# Nanobody mutants against a CHY-type domain-containing protein

The target is a CHY-type domain-containing protein from Micrococcales.

Target sequence: MRDAPLDSHGIRVHGLPIDAETRCVHWNGPSDVVAIRFHCCDRFYPCHDCHEAVADHPSEVWDADEREVHALLCGACGATHAIETYLGVESCPACGAAFNPGCRLHRHLYFG

Starting nanobody, numbered sequentially along the chain: EVQLVESGGGLVQAGGSLRLSCVASGIAISSLRIAWYRQPPGNERDWVATIYRGRIRYADSVKGRFTVSRDNAKNTLYLQMNSLEPEDTATYYCWDSFNNIWGQGTLVTVSS

Computed backbone of the complex, before any changes:
């Protein structure tokens, strides 16, 4: 698959996003407004499947001592959040947009 | 208060070299996860390279041409840019990913 980046609030989101709120071909419901900065390349992708579809390298998880890194983008408002903040919330602390609750099942794909 | 100040930008001919500096204040640069980003005219910021502890990673577009180094005694991060191309024209920023602090940027213009 070829990378098809889009901008979300001035931040480039890689992979297969379909709108400026970081929904993608894999996850495109109303609450799919989260993009993750990947440890391996420091680029935002809407989801793990997007990274695996277009990247020329395997994904890497963030280490436990890196939880202060701003690796979460809220596509609804453009705020970034530390990993530690994201893991403790169900909605964007800046704008209140709900995050897809199913994302908890996939956290191990991004964070150690 | 943590601050980052970039310097060293300027006009350089294609094939030339330039070294950028990012001076940190208010915190030891050795404790940070710091990245270089660049913003080409009319485009969004894109990742260039990251240093954390002993690991340095580069975007594919700059591998082999750009080198990151750190001088802890001067609290300074460097970006050595060799074999510059017109496509490297951008404002270059350093970013403290733990505190979400950006520098003001330094403009690099590569003429053909």
């Amino acid at each position: 698959m070829r990378d098809a980046p889009l901008d979300s609030h001035g931040i480039r989101v890689h992979g297969l996003p379909i709108d400026a709120e970081t929904r993608c071909v894999h996850w495109n419901g109303p609450s799919d407004v989260v993009a993750i900065r990947f440890h391996c390349c420091d680029r935002f992708y809407p989801c793990h499947d997007c990274h695996e579809a277009v990247a020329d390298h395997p994904s890497e998880v963030w280490d436990a001592d890196e939880r202060e890194v701003h690796a979460l983008l809220c596509g609804a408002c453009g705020a970034t959040h530390a990993i530690e903040t994201y893991l403790g919330v169900e909605s964007c602390p800046a704008c209140g947009a709900a995050f897809n609750p199913g994302c908890r099942l996939h956290r191990h794909l991004y964070f150690g | 208060e943590v601050q980052l100040v970039e310097s060293g930008g300027g006009l350089v001919q294609a094939g030339g070299s330039l070294r950028l500096s990012c001076v940190a204040s208010g915190i030891a640069i050795s404790s940070l996860r710091i990245a270089w980003y660049r913003q080409p005219p009319g485009n969004e910021r894109d990742w260039v390279a990251t240093i954390y502890r002993g690991r340095i990673r580069y975007a594919d577009s700059v591998k082999g041409r750009f080198t990151v180094s750190r001088d802890n005694a001067k609290n300074t991060l460097y970006l050595q840019m060799n074999s510059l191309e017109p496509e490297d024209t951008a404002t270059y920023y350093c970013w403290d990913s733990f505190n979400n602090i950006w520098g003001q940027g330094t403009l690099v213009t590569v003429s053909s």

Every structure and outcome here is computed, and none comes from a binding measurement.

## Mutant 1: aspartate in place of Ala28, tyrosine in place of Arg33 and Phe98

These mutations, two in CDR1 and one in CDR3, give a predicted loss. Neither the starting nanobody nor the mutant can be placed reliably on the target, so contacts cannot explain the result. The starting design remains the reference.

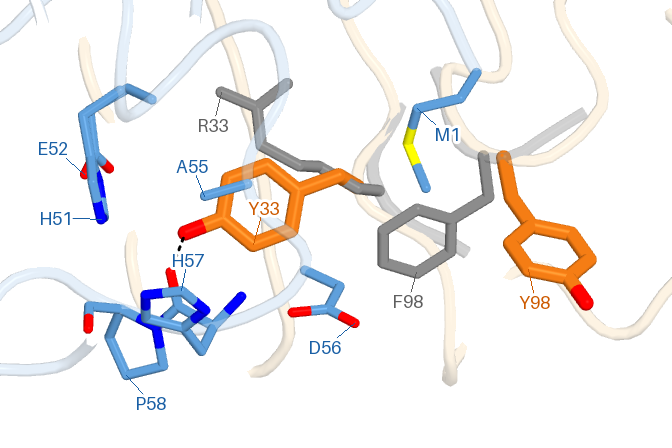
Tyrosine in place of Arg33 and Phe98, with the old binder overlaid on the new pose, old side chains gray, new ones orange, and target residues including His51, Glu52 and Asp56 blue. Each close-up shows one of several predicted models, with close polar atoms joined by dashes; the text follows the consensus of the predictions, so the two can differ.

## Mutant 2: lysine in place of Arg53, leucine in place of Arg55, asparagine in place of Arg57

The mutant is predicted to bind more weakly. CDR2 gives up two positive charges, which may be unhelpful against an acidic target, but neither design has a dependable pose to confirm this.

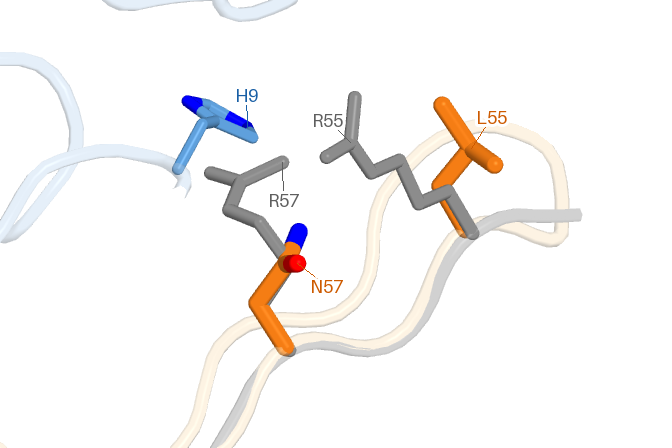
Asparagine in place of Arg57 and leucine in place of Arg55, with target His9 and the old binder overlaid on the new pose.

## Mutant 3: lysine in place of Ser31, alanine in place of Ser97, histidine in place of Phe98

The result is a large predicted gain, and a well-defined complex appears. In CDR3, Ala97 rests against target Val69, while His98 hydrogen-bonds to target Glu66 and lies along Glu68. Lys31 in CDR1 makes no lasting contact.

A methyl group suits a valine neighbour, and histidine offers a carboxylate the hydrogen bond that phenylalanine cannot. The CDR3 pair is therefore the likelier cause, although no mutation is isolated. All three carry forward in the new reference.

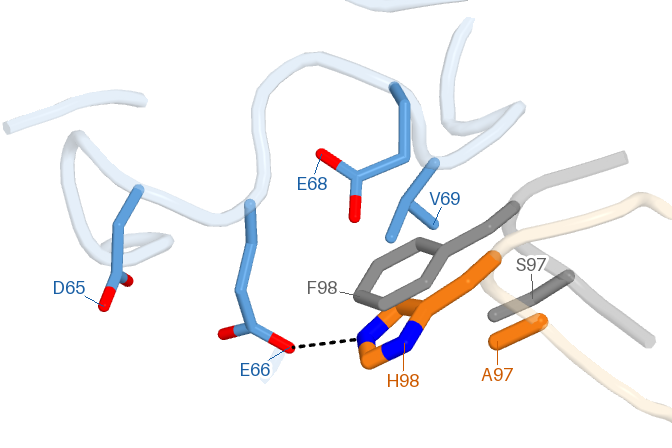
Histidine in place of Phe98 and alanine in place of Ser97, with target Glu66, Glu68 and Val69.

## Mutant 4: leucine in place of Arg33, alanine in place of Thr50, methionine in place of Asn100

The calculation strongly disfavors this set and no longer settles on a pose. In the reference, Arg33 of CDR1 forms a salt bridge with target Asp42, hydrogen-bonds to the side chain and backbone of His39, and leans on Trp62. Thr50 of CDR2 also hydrogen-bonds to target Asp42, and Asn100 of CDR3 to target His70. Nonpolar replacements cannot sustain these polar links, which probably explains the loss.

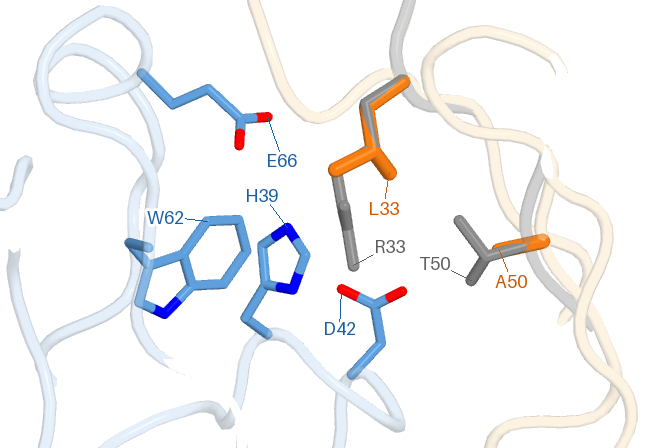
Leucine in place of Arg33 and alanine in place of Thr50, overlaid on the reference pose with target His39, Asp42 and Trp62.

## Mutant 5: phenylalanine in place of Arg33, serine in place of Thr50, lysine in place of Arg53

This mutant is predicted to bind much worse, and its placement is uncertain. Serine retains a hydroxyl, and lysine retains the charge with which Arg53 pairs with target Asp63 and Asp65. Phenylalanine is the main suspect, since it cannot replace the salt bridge from Arg33 to target Asp42.

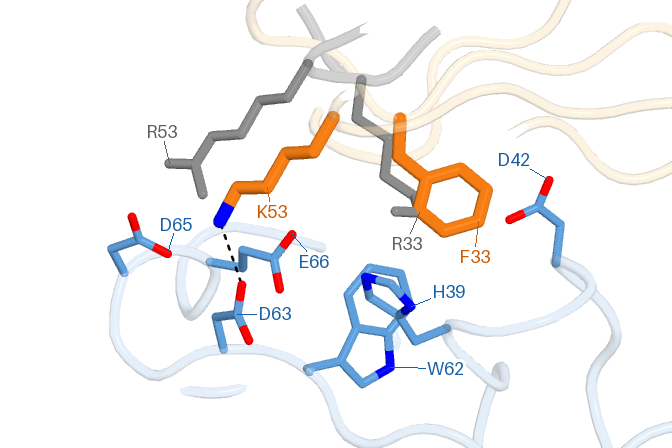
Phenylalanine in place of Arg33 and lysine in place of Arg53, with target Asp42, Trp62, Asp63 and Asp65.

## Mutant 6: asparagine in place of Trp95, phenylalanine in place of His98, leucine in place of Asn100

A large predicted loss follows, with no reliable complex. CDR3 gives up the broad Trp95 ring that lies against target Arg37, along with the groups that hydrogen-bond to target Glu66 and His70. Any of these losses could matter.

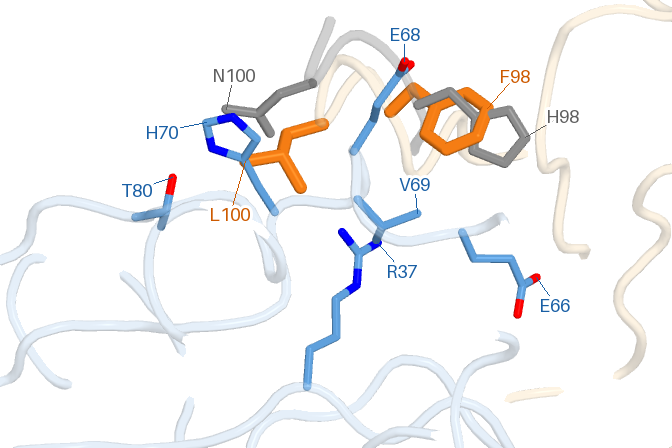
Phenylalanine in place of His98 and leucine in place of Asn100, with target Glu66, Glu68 and His70.

## Mutant 7: asparagine in place of Tyr52, lysine in place of Arg53

This CDR2 pair is predicted to be beneficial. Tyr52 sits against target Glu66, whereas the smaller Asn52 only grazes that residue and His39. Lys53 preserves the salt bridges to target Asp63 and Asp65, and the binder's His98 gains a hydrogen bond to target Glu68. Removing the bulky ring may let the loops settle differently, though the contacts give no firm explanation. This mutant becomes the reference.

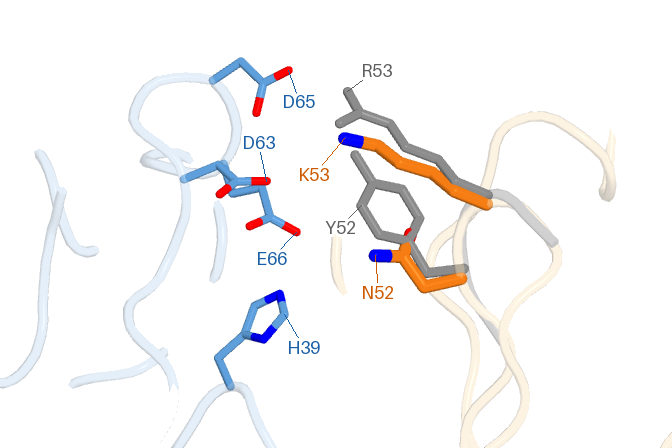
Lysine in place of Arg53 and asparagine in place of Tyr52, with target His39, Asp63, Asp65 and Glu66.

## Mutant 8: tyrosine in place of Arg55, valine in place of Ala97, tyrosine in place of His98

The combination is predicted to be strongly deleterious, leaving the pose unresolved. Tyrosine cannot reproduce the salt bridge from Arg55 to target Glu60, and branched valine may crowd the spot where Ala97 meets target Val69. The effect of replacing His98, which hydrogen-bonds to target Glu68, cannot be separated from these.

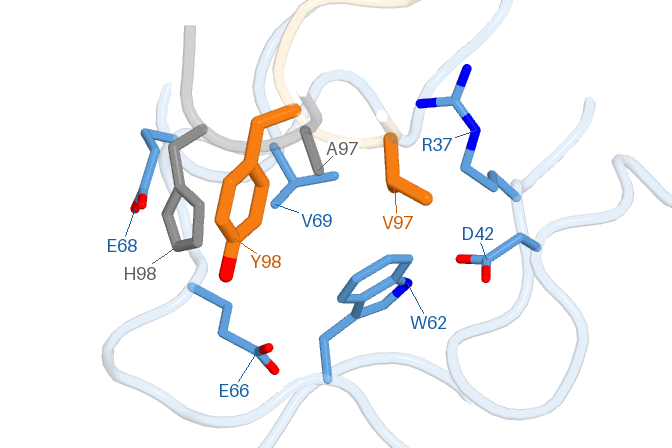
Valine in place of Ala97 and tyrosine in place of His98, with target Glu66, Glu68 and Val69.

## Mutant 9: serine in place of Lys31, glutamine in place of Ala59, tyrosine in place of His98

The mutant is predicted to bind more tightly. In CDR2, Ala59 hardly reaches target Arg43, while the longer Gln59 lies against it and forms a hydrogen bond. Tyr98 exchanges histidine's hydrogen bond to target Glu68 for one to Glu66, and its larger ring spreads across Glu66, Glu68 and Val69. Binder position 31 has no stable contact before or after.

The framework also engages, with Glu44 meeting target Ile11 and the Arg45 backbone hydrogen-bonding to the backbone of target Gly10 and Arg12. Meanwhile Lys53 loses its salt bridges to target Asp63 and Asp65. The added contacts appear to outweigh that cost, and all three mutations enter the reference.

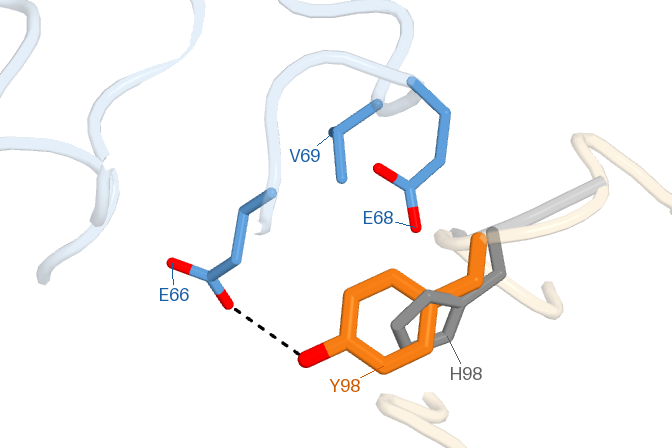
Tyrosine in place of His98, with target Glu66, Glu68 and Val69.

## Mutant 10: lysine in place of Ser31, tyrosine in place of Arg33, serine in place of Ala97

Here the predicted loss is large, and no trustworthy pose remains. Earlier references accommodate Lys31, so suspicion falls on the other mutations. Tyr33 lacks the charge that pairs with target Asp42, and Ser97 brings a polar hydroxyl to the nonpolar target Val69.

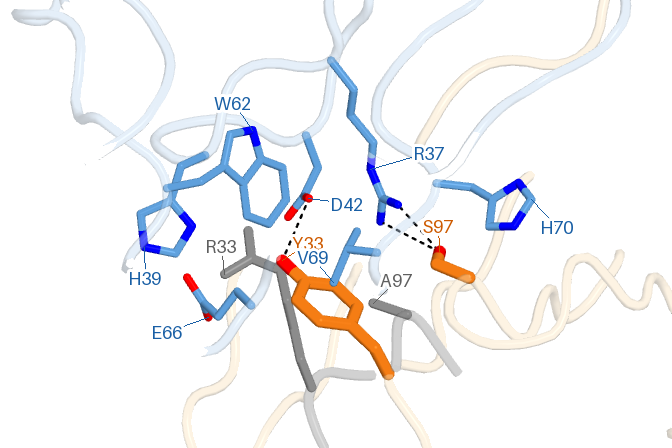
Tyrosine in place of Arg33 and serine in place of Ala97, with target His39, Asp42, Trp62 and Val69.

## Mutant 11: histidine in place of Tyr98, arginine in place of Asn99

This CDR3 pair is disfavored by the calculation. His98 touches the same target residues as tyrosine but hydrogen-bonds to Glu68 instead of Glu66. Like the asparagine before it, Arg99 finds no steady partner, and the binder's Gln59 loses its packing against target Arg43. The result fits a preference for Tyr98, although the added arginine may contribute.

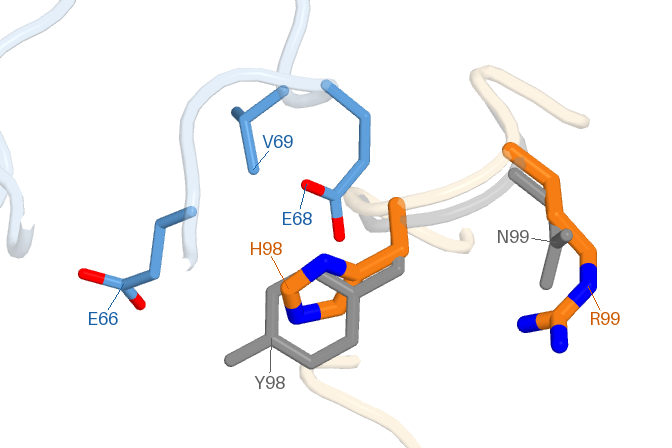
Histidine in place of Tyr98 and arginine in place of Asn99, with target Glu66, Glu68 and Val69.

## Mutant 12: serine in place of Ala97, phenylalanine in place of Tyr98

With these starting residues restored, the nanobody is predicted to bind far more weakly. Ser97 still meets target Val69. Phe98 stays against target Glu66 and Val69 but loses touch with Glu68 and, lacking a hydroxyl, cannot hydrogen-bond to Glu66. Elsewhere, Arg33 loses its hydrogen bond to the target His39 side chain, and Gln59 its packing against target Arg43. Small changes in CDR3 thus seem to affect how the wider interface sits.

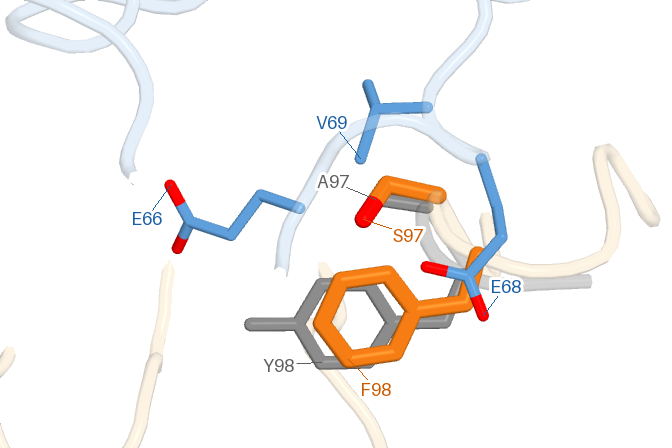
Phenylalanine in place of Tyr98 and serine in place of Ala97, with target Glu66, Glu68 and Val69.

## Mutant 13: glutamine in place of Arg33, glycine in place of Ala35, leucine in place of Tyr98

These mutations bring a large predicted loss and a different pose. Gln33 hydrogen-bonds to the backbone of target Glu68 and His70 and touches Val69, while Leu98 moves onto target His70. Gly35 in CDR1 lacks even alanine's faint contact with target Asp42. The new contacts apparently do not compensate for those of Arg33 and Tyr98, which may help set the orientation.

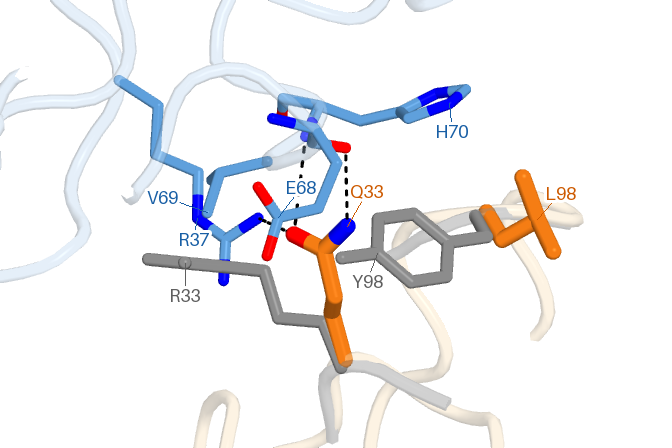
Glutamine in place of Arg33 and leucine in place of Tyr98, with target Glu68, Val69 and His70 and the old binder overlaid on the new pose.

## Mutant 14: lysine in place of Arg33, glycine in place of Asn52, glutamate in place of Gln59

The mutant is predicted to bind much worse and cannot be positioned with confidence. Lysine keeps the charge but lacks the flat, branched guanidinium with which Arg33 links target His39 and Asp42. Gly52 may loosen CDR2. Glu59 could in principle pair with target Arg43, yet it does not rescue the set.

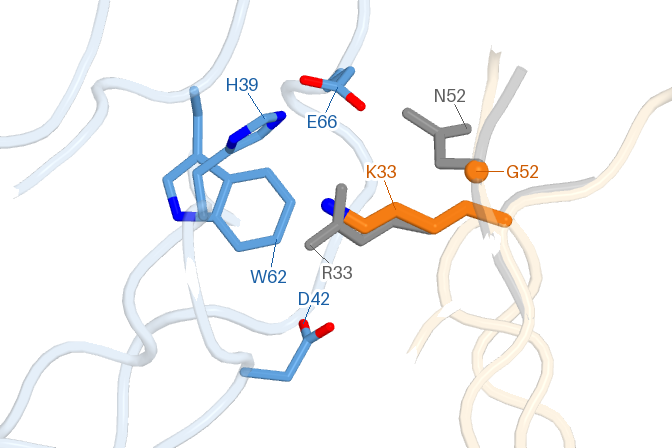
Lysine in place of Arg33 and glycine in place of Asn52, overlaid on the reference pose with target His39, Asp42 and Glu66.

## Mutant 15: tyrosine in place of Arg55, leucine in place of Ala97

The pair is heavily disfavored, and the calculation yields no clear binding mode. As in mutant 8, the salt bridge to target Glu60 is removed while the side chain facing target Val69 grows. Lost charge and crowding are both plausible causes.

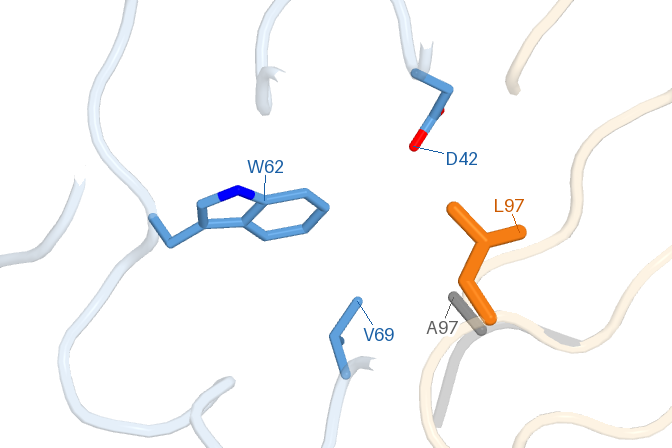
Leucine in place of Ala97, overlaid on the reference pose with target Asp42, Trp62 and Val69.

## Mutant 16: glutamate in place of Lys53, methionine in place of Ala97, proline in place of Tyr98

This set is predicted to be highly deleterious, with an uncertain pose. Glu53 would put negative charge near target Asp63 and Asp65, and Met97 would add bulk beside target Val69. Proline removes the ring and hydroxyl that engage target Glu66, and may also distort the CDR3 backbone.

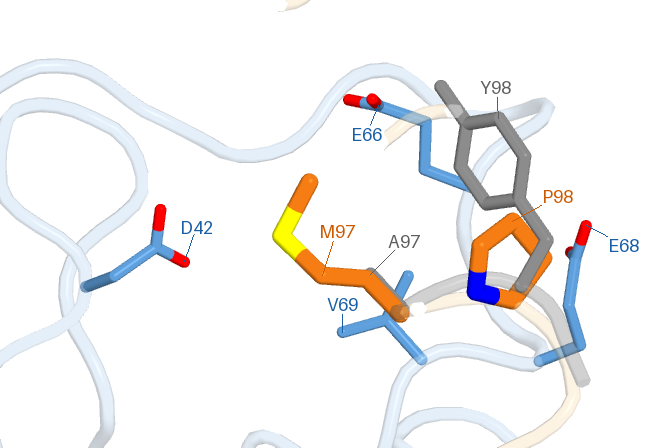
Methionine in place of Ala97 and proline in place of Tyr98, overlaid on the reference pose with target Glu66, Glu68 and Val69.

## Mutant 17: tyrosine in place of Arg33, phenylalanine in place of Ala97

The two aromatic residues give a large predicted loss and no convincing complex. The salt bridge to target Asp42 is no longer possible, and a phenyl ring probably overfills the space that alanine occupies against target Val69.

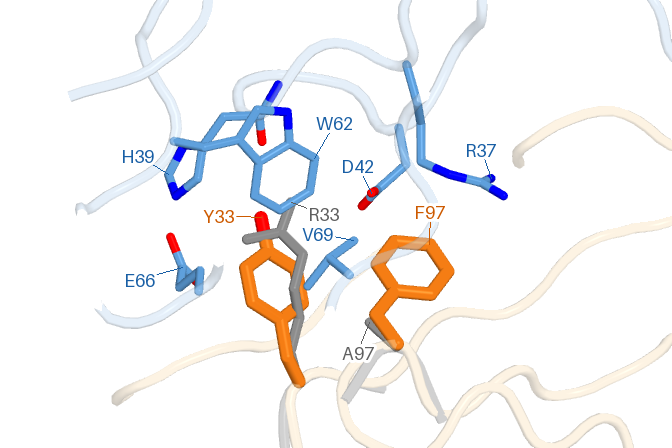
Tyrosine in place of Arg33 and phenylalanine in place of Ala97, overlaid on the reference pose with target Asp42, Trp62 and Val69.

## Mutant 18: tyrosine in place of Arg55, histidine in place of Arg57

Much weaker binding is predicted, and the pose becomes ill-defined. Both CDR2 arginines form salt bridges with target Glu60 in the reference. Tyrosine is neutral and histidine mostly so, which suggests that this glutamate needs a positive partner.

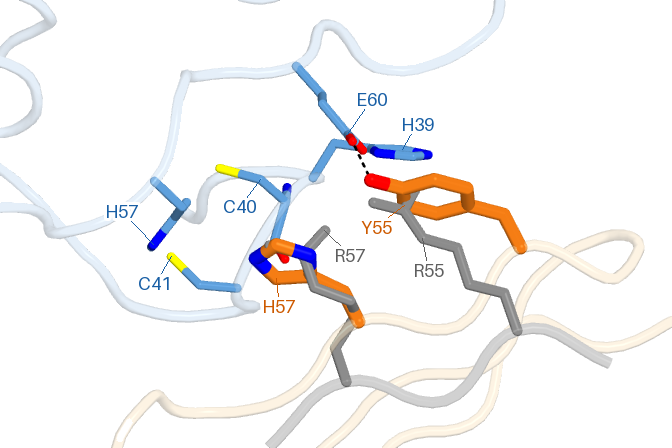
Histidine in place of Arg57 and tyrosine in place of Arg55, with target His39, Cys40 and Glu60.

## Mutant 19: proline in place of Asn52, lysine in place of Arg57

The calculation strongly disfavors this CDR2 pair. Lys57 keeps the salt bridge to target Glu60, adds a hydrogen bond to the His39 backbone and touches Cys40. However, Pro52 makes no lasting contact, Arg55 loses its bridge to target Glu60, and Gln59 no longer packs against target Arg43. Proline may reshape the loop or lysine may displace its neighbour, and this mutant cannot distinguish the two.

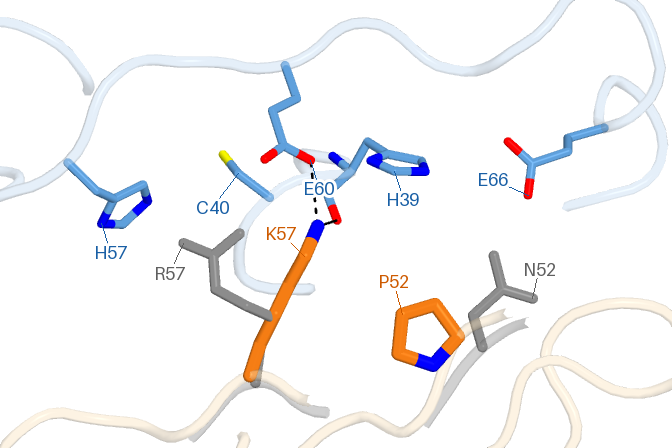
Lysine in place of Arg57 and proline in place of Asn52, with target His39, Cys40, Glu60 and Glu66.

## The resulting design

Mutant 9 is the best overall, with a confidently modelled interface and a large predicted gain over the start. It carries Ala97 from mutant 3, Asn52 and Lys53 from mutant 7, and its own Gln59 and Tyr98, while position 31 returns to serine.

Final sequence: EVQLVESGGGLVQAGGSLRLSCVASGIAISSLRIAWYRQPPGNERDWVATINKGRIRYQDSVKGRFTVSRDNAKNTLYLQMNSLEPEDTATYYCWDAYNNIWGQGTLVTVSS

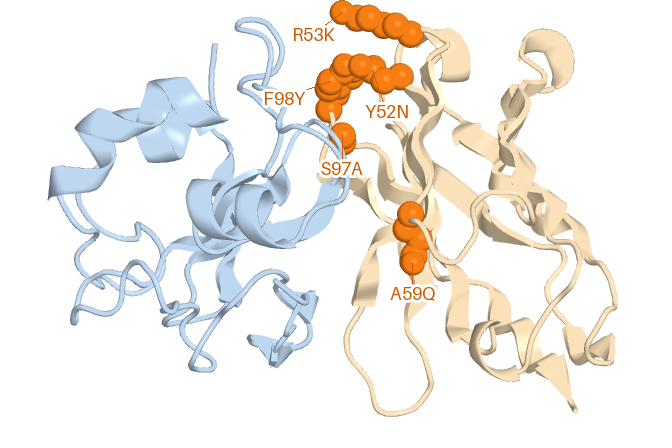
The whole final complex, with the target pale blue, the binder pale orange and side chains that differ from the start as orange spheres.

## What this target wants from a binder

The predictions favor positive charge aimed at particular acidic residues. Binder Arg33 joins target Asp42, His39 and Trp62, supported by the Thr50 hydroxyl, while binder Arg55 and Arg57 pair with target Glu60. Extra positive charge at binder positions 31 and 99 finds no steady partner.

In CDR3, the favored pattern is a small nonpolar residue followed by a ring that can hydrogen-bond: Ala97 against target Val69, and Tyr98 across target Glu66, Glu68 and Val69. On either side, Trp95 covers target Arg37 and Asn100 hydrogen-bonds to target His70.

In CDR2, the best model uses the longer polar Gln59 to reach target Arg43. Framework residues Tyr37 and Glu44 to Trp47 extend the interface toward target Arg12, Arg37, Asp42 and Arg43, although no mutant tests them.

The calculations disfavor mutants that replace Arg33, remove the arginines facing target Glu60, make binder position 97 larger or polar, or leave position 98 without a hydrogen-bonding ring. Those with glycine or proline at binder position 52 also fare poorly. Because every mutant combines mutations, each single-position preference remains an inference.